The target is the putative methanesulfonate monooxygenase ferredoxin reductase subunit (msmD) of Methylosulfonomonas methylovora.

Target sequence: MTSLARADDLAAAPLARENCAVSVETKSGVFGFDCAPGETLLYAGLRHGLTLPHECATGTCGTCRARVMTGEVDVAWEEAPGAARFKRDKGDVLLCQTRAVGDCVLRVPAEVAAKPARHQIPAYRTGLMENIRRLTGDVISFEVALSAPMDFDAGQFVVVEAPGLEGARAYSMVNFTRSADRIELVVKRKPSGGFGDWLFGATAEGAKVKVFGPLGRATFHADEHKNLLMIAGGSGIAGMMSILASAAEADHFRTRKGYLFFGVRTLADGFYLQEFAQRVVEAQGNLEVTLALSHEDPAGADHPDHPGVKLASGMVHEVAGRAMAGRYDDLIAYVAGPPPMVDGALRTLITQGGLSPSAIRYDKFG

Starting nanobody binder, numbered sequentially: QVQLQESGGGLVQAGGSLRLSCTTSGFEFSNYAFSWFRQAPGEEREFVGAISYSGGSTSYRDSVKGRFTISRDNAKNTFYLQMNSLKTEDTAVYYCAASYQDWQWLPRQYVYWGQGTQVTVSS

Predicted complex (target, then binder):
Amino acid sequence: MTSLARADDLAAAPLARENCAVSVETKSGVFGFDCAPGETLLYAGLRHGLTLPHECATGTCGTCRARVMTGEVDVAWEEAPGAARFKRDKGDVLLCQTRAVGDCVLRVPAEVAAKPARHQIPAYRTGLMENIRRLTGDVISFEVALSAPMDFDAGQFVVVEAPGLEGARAYSMVNFTRSADRIELVVKRKPSGGFGDWLFGATAEGAKVKVFGPLGRATFHADEHKNLLMIAGGSGIAGMMSILASAAEADHFRTRKGYLFFGVRTLADGFYLQEFAQRVVEAQGNLEVTLALSHEDPAGADHPDHPGVKLASGMVHEVAGRAMAGRYDDLIAYVAGPPPMVDGALRTLITQGGLSPSAIRYDKFG
Amino acid sequence: QVQLQESGGGLVQAGGSLRLSCTTSGFEFSNYAFSWFRQAPGEEREFVGAISYSGGSTSYRDSVKGRFTISRDNAKNTFYLQMNSLKTEDTAVYYCAASYQDWQWLPRQYVYWGQGTQVTVSS
């Protein structure tokens, strides 16, 4: 078959049988990489050390937008939320949802660097599913024993592909250690969610999964010497656990303040509360943790079973906005969770808090 | 060849008013959300205000709320910022920006940018 039109006209074309050469035109120059059969253009570029734009890496956000200038590609998810306003007839694609069919040339309207210093270059690994535990009625944690050690910064995530399930899912690491042989992840089960349902199945424990990472730019670095604001909803709390572990390793809260707001519906939906209470004690008054209850008015200001964990009524971004008024000096904010929660938190931090954009780091999981 | 071009900047005394326009070409205006950003020397670009792509709602940074009004005119492919009761701290280069999605608050979330127009508020 001969390509007679733009690559988007060939979205149903067969996947490549061998590596394809990809050339990417960016605001900072032209870069090349090989894309393996069945591999997305985003992951191929990232594993070659290119800082291609992305946020979710799973089709939701639209940040990985590119234009196919020449060549054949296959778009796996035409209706991806991040592509809602794309000009399909002009070759617009999401790199995270697009695979090469043949050699191609892409245009990425962003600054891109190759292998910048201290960049954690993502890689493919396999892993074994271990230690699957229910934390609440709809929240499951598990570990993945990795085929090779992974270095990652606190706040980073991986994408996981389970056997028999289409699509990769993004999950932030809960743990933090250098040269990690295993990672801990947490998942909120959704109605009709394939990955959550699979985790409860008899075949999930001991199953082999594919892992790609580390990914993400919402990272904590103790040598920045900043006060920390952490706002999380749902499984977005996972990255905050990793940040708290890294901060503890660096003794960060001896000289700096931390504020964690965790949004749940009711008191019974909270998890990791014992771990938070322990971190509050370790921080000797420099870490505050608040559980924001969107569907319950707490009886008191303190958690009855976890001293040091405070309670407040409201949506987490509103609770954080009220509590943080006048307290944004010398601070970096980390926000993670479902898109509506992240969008509300970003609005609060920008419109009310007046934070610089560079002081806000976030992950949207959708 | 997408283009956004700001106009209407200039010098104004504190308490005065200016109206900025952002004229667009090279894309379908109704398919994009628009925001105004500003940047003072030595500072990062900061959000000023946004209008939903439907035009049904607006949001503003608190320091300009009540003084600034954003509107859009799809027939003219133009996006406006009316600035009243200007203060010296409003001095900055003002940028219009386009995004594929409503309610993007950070500069890195925007795909297309104008070249900027200087607003200077003298005391």

All structures and outcomes below come from calculation, and none has been measured.

## Step 1: Trp103 to Phe

Trp103, in the binder's CDR3 loop, has no stable contact with the target and is swapped for the smaller Phe. Predicted binding is essentially unchanged, so the starting sequence remains the working design. Phe103 finds no partner either, suggesting that shrinking the ring is not enough to help.

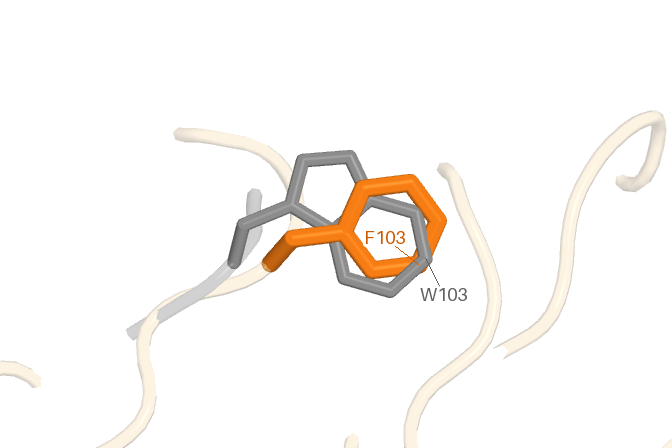
Trp103 to Phe, with the old side chain gray and the new one orange; target residues, blue in close-ups, are too distant to appear here. Throughout, dashed lines are the polar contacts of just the one model drawn; the description keeps to bonds found in a majority of the models.

## Step 2: Trp103 to Tyr

The same unengaged Trp103 becomes Tyr. The calculation strongly favors this swap, and it enters the working design. Tyr103 rests against Asp343 on a target helix, and binder Gln109 lies more closely against target Tyr362. Since Phe gives no benefit, the hydroxyl probably matters, perhaps by suiting the polar surroundings of Asp343, although no hydrogen bond is seen.

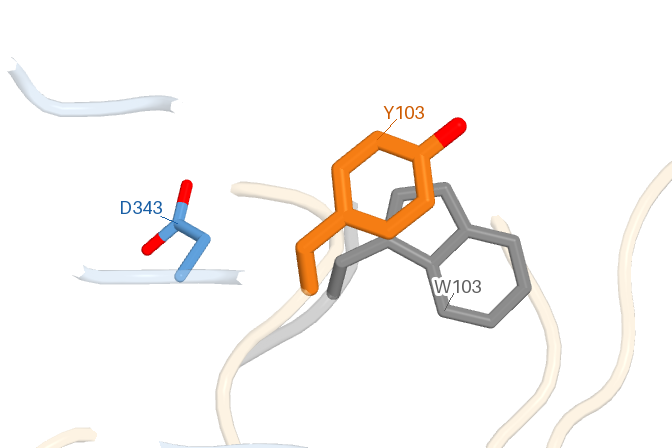
Trp103 to Tyr, with target Asp343.

## Step 3: Val111 to Ile

Val111 in CDR3, which touches target Pro109, is enlarged to Ile. The calculation shows no real preference, and Val stays. The binder shifts, bringing Ile111 against target Arg65, Arg85 and Phe86. Binder Val2 and Gly26 reach target Lys87, while binder Tyr53 leaves target Arg85 and binder Tyr100 loses its hydrogen bond to target Arg65. These gains and losses may cancel.

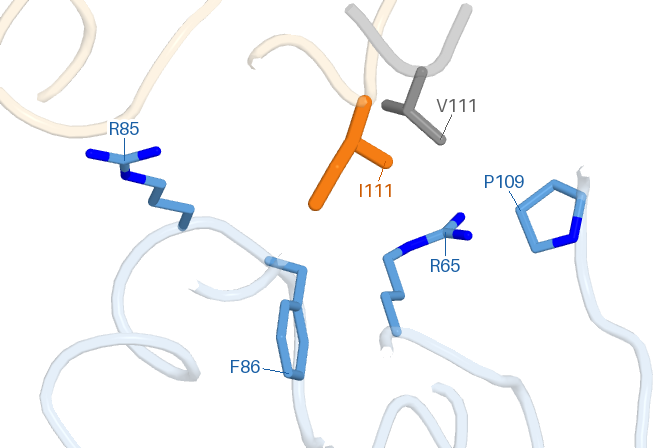
Val111 to Ile, with target Arg65, Arg85, Phe86 and Pro109.

## Step 4: Val111 to Gln

Val111, still against target Pro109, is swapped for polar Gln. Predicted binding is reduced, and the swap is dropped. Gln111 keeps the proline contact and hydrogen bonds to target Arg65 and, through its own backbone, to target Lys27. Binder Tyr100 trades its bond to Arg65 for bonds to target Lys87 and Asp92. The contacts look richer and do not explain the decline.

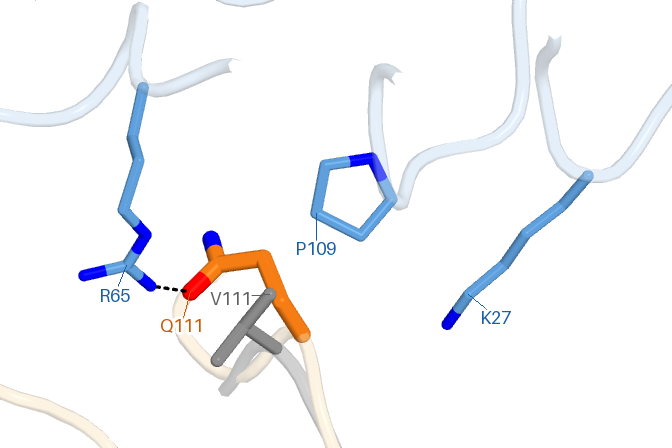
Val111 to Gln, with target Lys27, Arg65 and Pro109.

## Step 5: Val111 to Glu

Acidic Glu now replaces Val111 beside target Pro109. The swap is slightly favored and joins the working design. Glu111 holds no lasting contact in this model, and binder Tyr53 and Tyr100 lose touch with target Arg85 and Arg65, respectively. General attraction to this basic patch could account for the small gain, but the direct contacts do not.

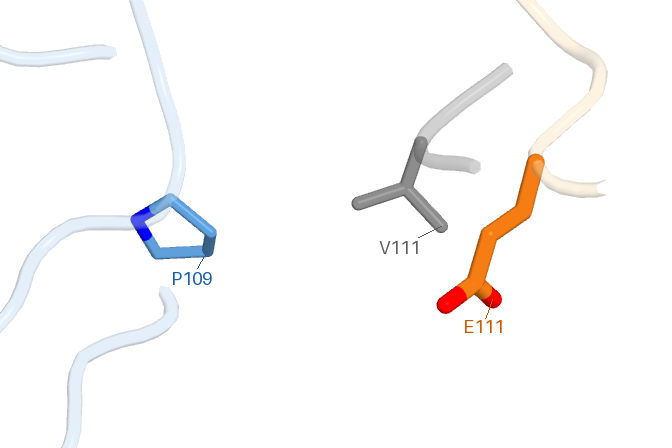
Val111 to Glu, with target Pro109.

## Step 6: Ser59 to Lys

Ser59 in CDR2 has no consistent target partner and becomes the long, positive Lys. Predicted binding falls sharply, so Ser is kept. The binder can no longer be placed reliably, which leaves no contacts to interpret. Repulsion from basic target residues is one possibility, and added bulk is another.

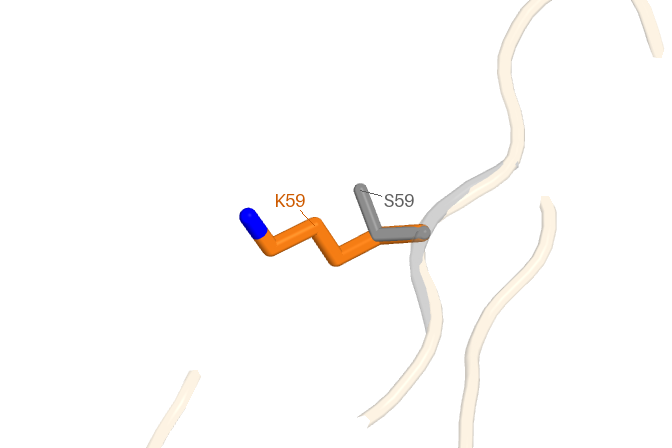
Ser59 to Lys, with the old binder overlaid on the new pose and no target residue near enough to draw.

## Step 7: Ser59 to Asn

The unpartnered Ser59 is next swapped for neutral Asn. This is also strongly disfavored and is discarded. The binder's placement is again uncertain. Because Asn carries no charge, repulsion alone cannot explain both results.

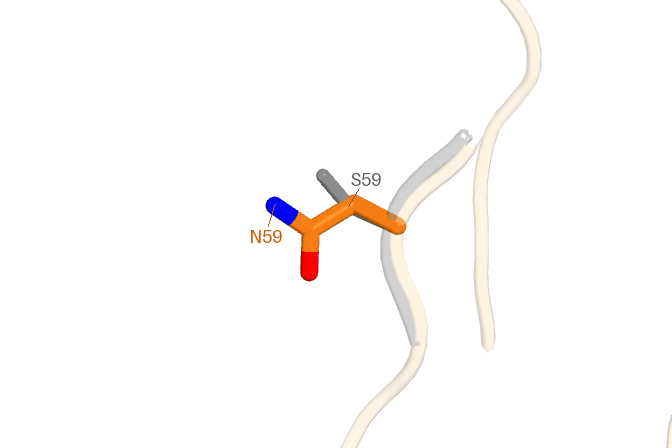
Ser59 to Asn, with the old binder overlaid on the new pose and no target residue in range.

## Step 8: Ser59 to Asp

Ser59, still free of steady contacts, becomes the negative Asp. Predicted binding is improved, and Asp59 is carried forward. It lies against Arg347 of the target helix and forms a salt bridge with it. Asn is nearly the same size and fares badly, so the negative charge is the likely source of the gain. A neighboring arginine would also be a poor match for Lys.

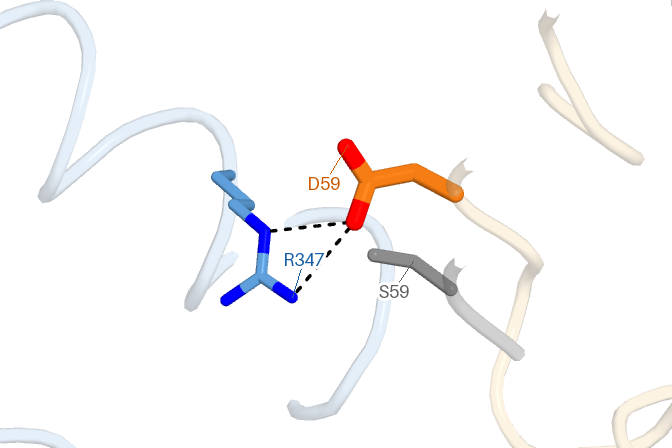
Ser59 to Asp, with target Arg347.

## Step 9: Tyr112 to Phe

Tyr112 in CDR3 makes no persistent target contact in the working design, and swapping it for Phe removes its hydroxyl. The computed outcome is about the same, so Tyr remains. Phe112 is likewise unengaged, suggesting that the hydroxyl contributes little here. Binder Glu111 gains a salt bridge to target Arg85, with no net benefit.

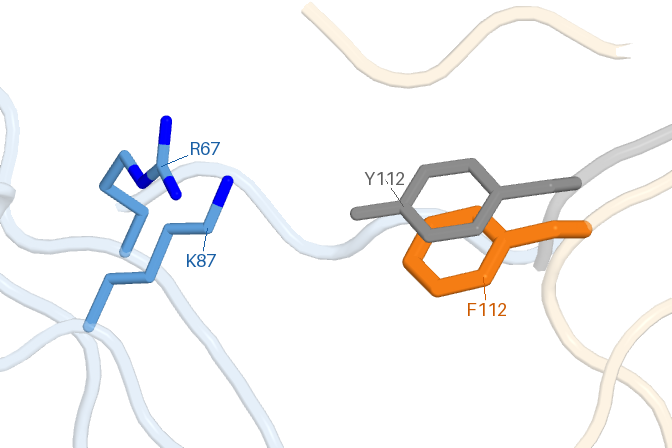
Tyr112 to Phe, with target Arg67 and Lys87.

## Step 10: Asn31 to Gln and Leu106 to Met

Asn31 in CDR1, which has no stable contact, becomes Gln. Leu106 in CDR3, nestled among target Ile350, Pro357 and Tyr362, becomes Met. The calculation strongly disfavors the pair, and neither is kept.

Gln31 touches target Lys87 and bonds through its backbone to target Arg85, while Met106 keeps Ile350 and Pro357 but exchanges Tyr362 for target Ile360. The binder shifts, and its Arg108 loses hydrogen bonds to the target backbone at Pro357 and Ile360. Loosening this region may outweigh the new CDR1 contacts, though the effect cannot be assigned to either swap alone.

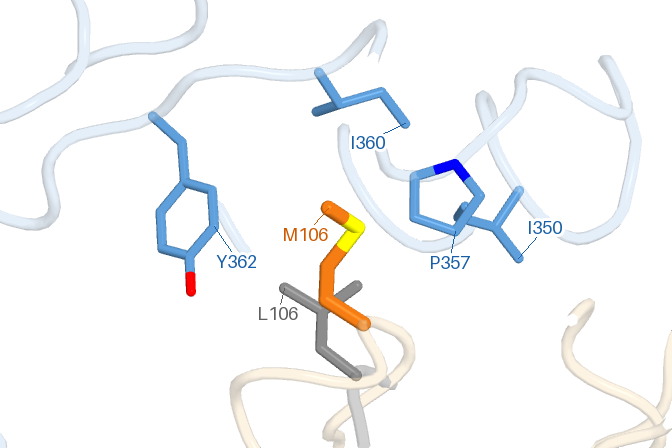
Leu106 to Met, with target Ile350, Pro357, Ile360 and Tyr362.

## Step 11: Asn31 to Glu and Gln101 to Tyr

Asn31 becomes Glu, and Gln101 in CDR3 becomes Tyr; neither old residue has a steady partner in the working design. Together they improve predicted binding, and both are adopted.

Glu31 forms salt bridges with target Lys87 and Lys90, and its backbone bonds to target Arg85. Tyr101 lies against target Gly62 and hydrogen bonds to the backbone of target Gly82. Binder Tyr32 and Tyr53 also engage target Arg65 and Arg85, respectively. An acid suits this basic loop, and glycines let a ring approach the backbone, so either swap or both could be responsible.

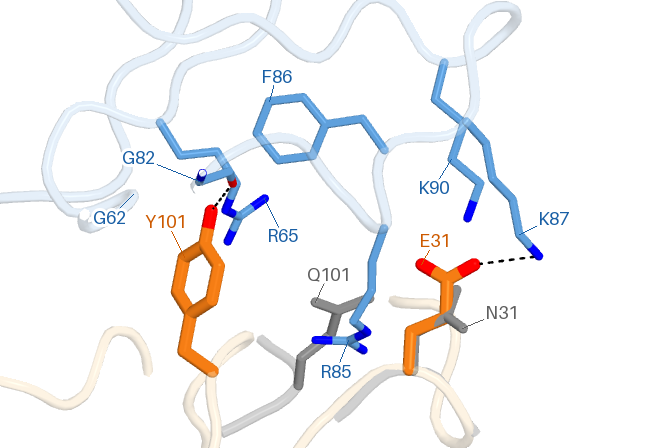
Gln101 to Tyr and Asn31 to Glu, with the old binder overlaid on the new pose and target residues including Gly62, Gly82, Arg85, Lys87 and Lys90.

## Step 12: Glu111 to Gln

Binder Glu111 by now has a salt bridge to target Arg65 and a backbone hydrogen bond to target Lys27. Swapping it for Gln leaves predicted binding about level, and Glu stays. Gln111 keeps the backbone bond and touches target Pro109, so the salt bridge appears dispensable. Gln is disfavored against Val in step 4 yet matches Glu here, which suggests that this position's preference depends on the rest of the binder.

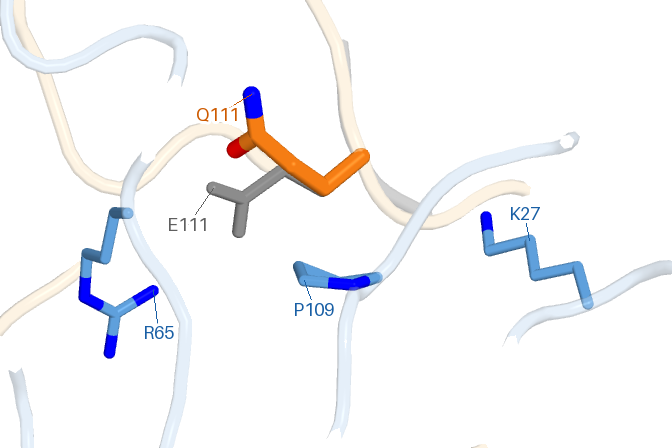
Glu111 to Gln, with target Lys27, Arg65 and Pro109.

## Step 13: Tyr101 to Asn and Arg108 to Trp

In CDR3, Tyr101, which meets target Gly62 and Gly82, becomes Asn. Arg108, bonded to the target backbone at Pro357 and Ile360, becomes Trp. The pair is neither favored nor disfavored, and the working design stands.

Asn101 only grazes the target around Gly62, and Trp108 leans on Pro357 without the hydrogen bonds. This nonpolar contact, or a new bond from binder Gln104 to target Lys364, may offset the losses. The separate effects of the swaps are unknown.

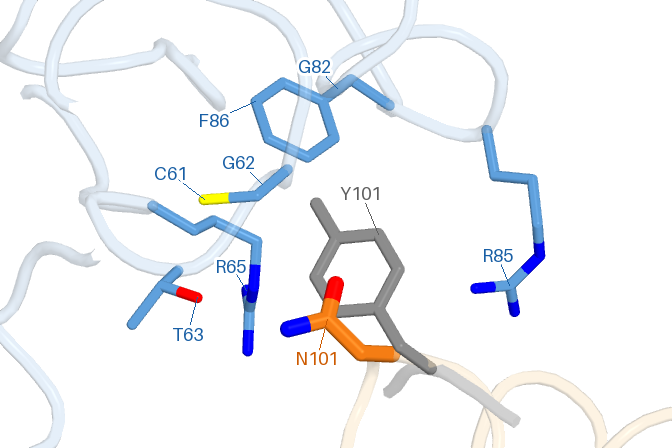
Tyr101 to Asn, with target residues including Cys61, Gly62, Thr63, Gly82 and Arg85.

## Step 14: Leu106 to Ile

Binder Leu106, seated among target Ile350, Pro357, Ile360 and Tyr362, becomes its isomer Ile. The calculation disfavors the swap, and Leu is retained. Ile106 keeps Ile360 and Tyr362 and reaches target Leu346, but loses Ile350 and Pro357. Branching nearer the backbone probably fits this hydrophobic patch less well.

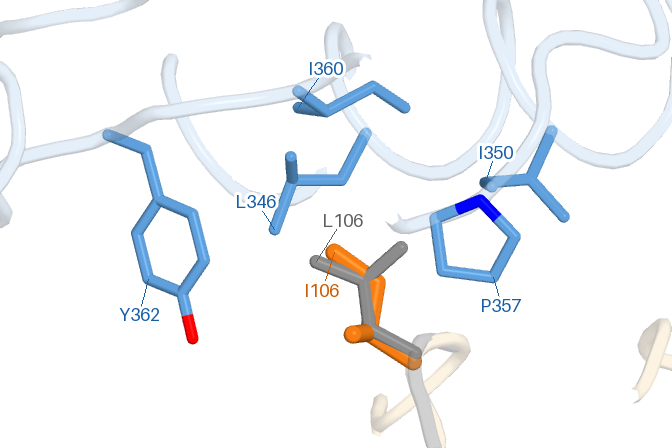
Leu106 to Ile, with target Leu346, Ile350, Pro357, Ile360 and Tyr362.

## The resulting design

The best design of the series carries Asn31 to Glu, Ser59 to Asp, Gln101 to Tyr, Trp103 to Tyr and Val111 to Glu. Its predicted binding is greatly improved over the start, and its interface is modelled with confidence.

Sequence: QVQLQESGGGLVQAGGSLRLSCTTSGFEFSEYAFSWFRQAPGEEREFVGAISYSGGSTDYRDSVKGRFTISRDNAKNTFYLQMNSLKTEDTAVYYCAASYYDYQWLPRQYEYWGQGTQVTVSS

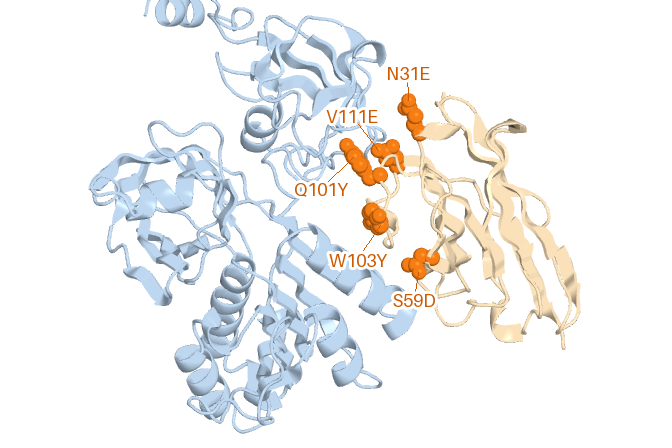
The whole final complex, with the target pale blue, the binder pale orange and side chains that differ from the start as orange spheres.

## What the predictions favor

Along the target's stretch from Asp343 to Tyr362, the predictions favor a hydrophobic center with polar edges. Binder Phe47, Trp105, Leu106 and Pro107 cover the surface around target Ile350 and Pro357, while binder Glu44, Asp62, Arg108 and Gln109 supply hydrogen bonds. Most of these roles rest on modelled contacts alone. Single swaps support Tyr at binder position 103, Asp at 59 opposite target Arg347, and Leu over Ile at 106.

At the target's basic patch of Arg65, Arg85, Lys87 and Lys90, the favored binder presents acids and tyrosines: Glu31, Glu111, Tyr32, Tyr53 and Tyr100, with Tyr101 alongside. Glu31 and Tyr101 are supported only as a pair, and the preference for Glu111 is slight. Position 112 accepts either Tyr or Phe.

The calculations argue most strongly against Lys or Asn at binder position 59 and against Gln31 combined with Met106, and also against Ile106. Near-identical side chains can fare very differently on this target, and extra contacts alone do not ensure better predicted binding.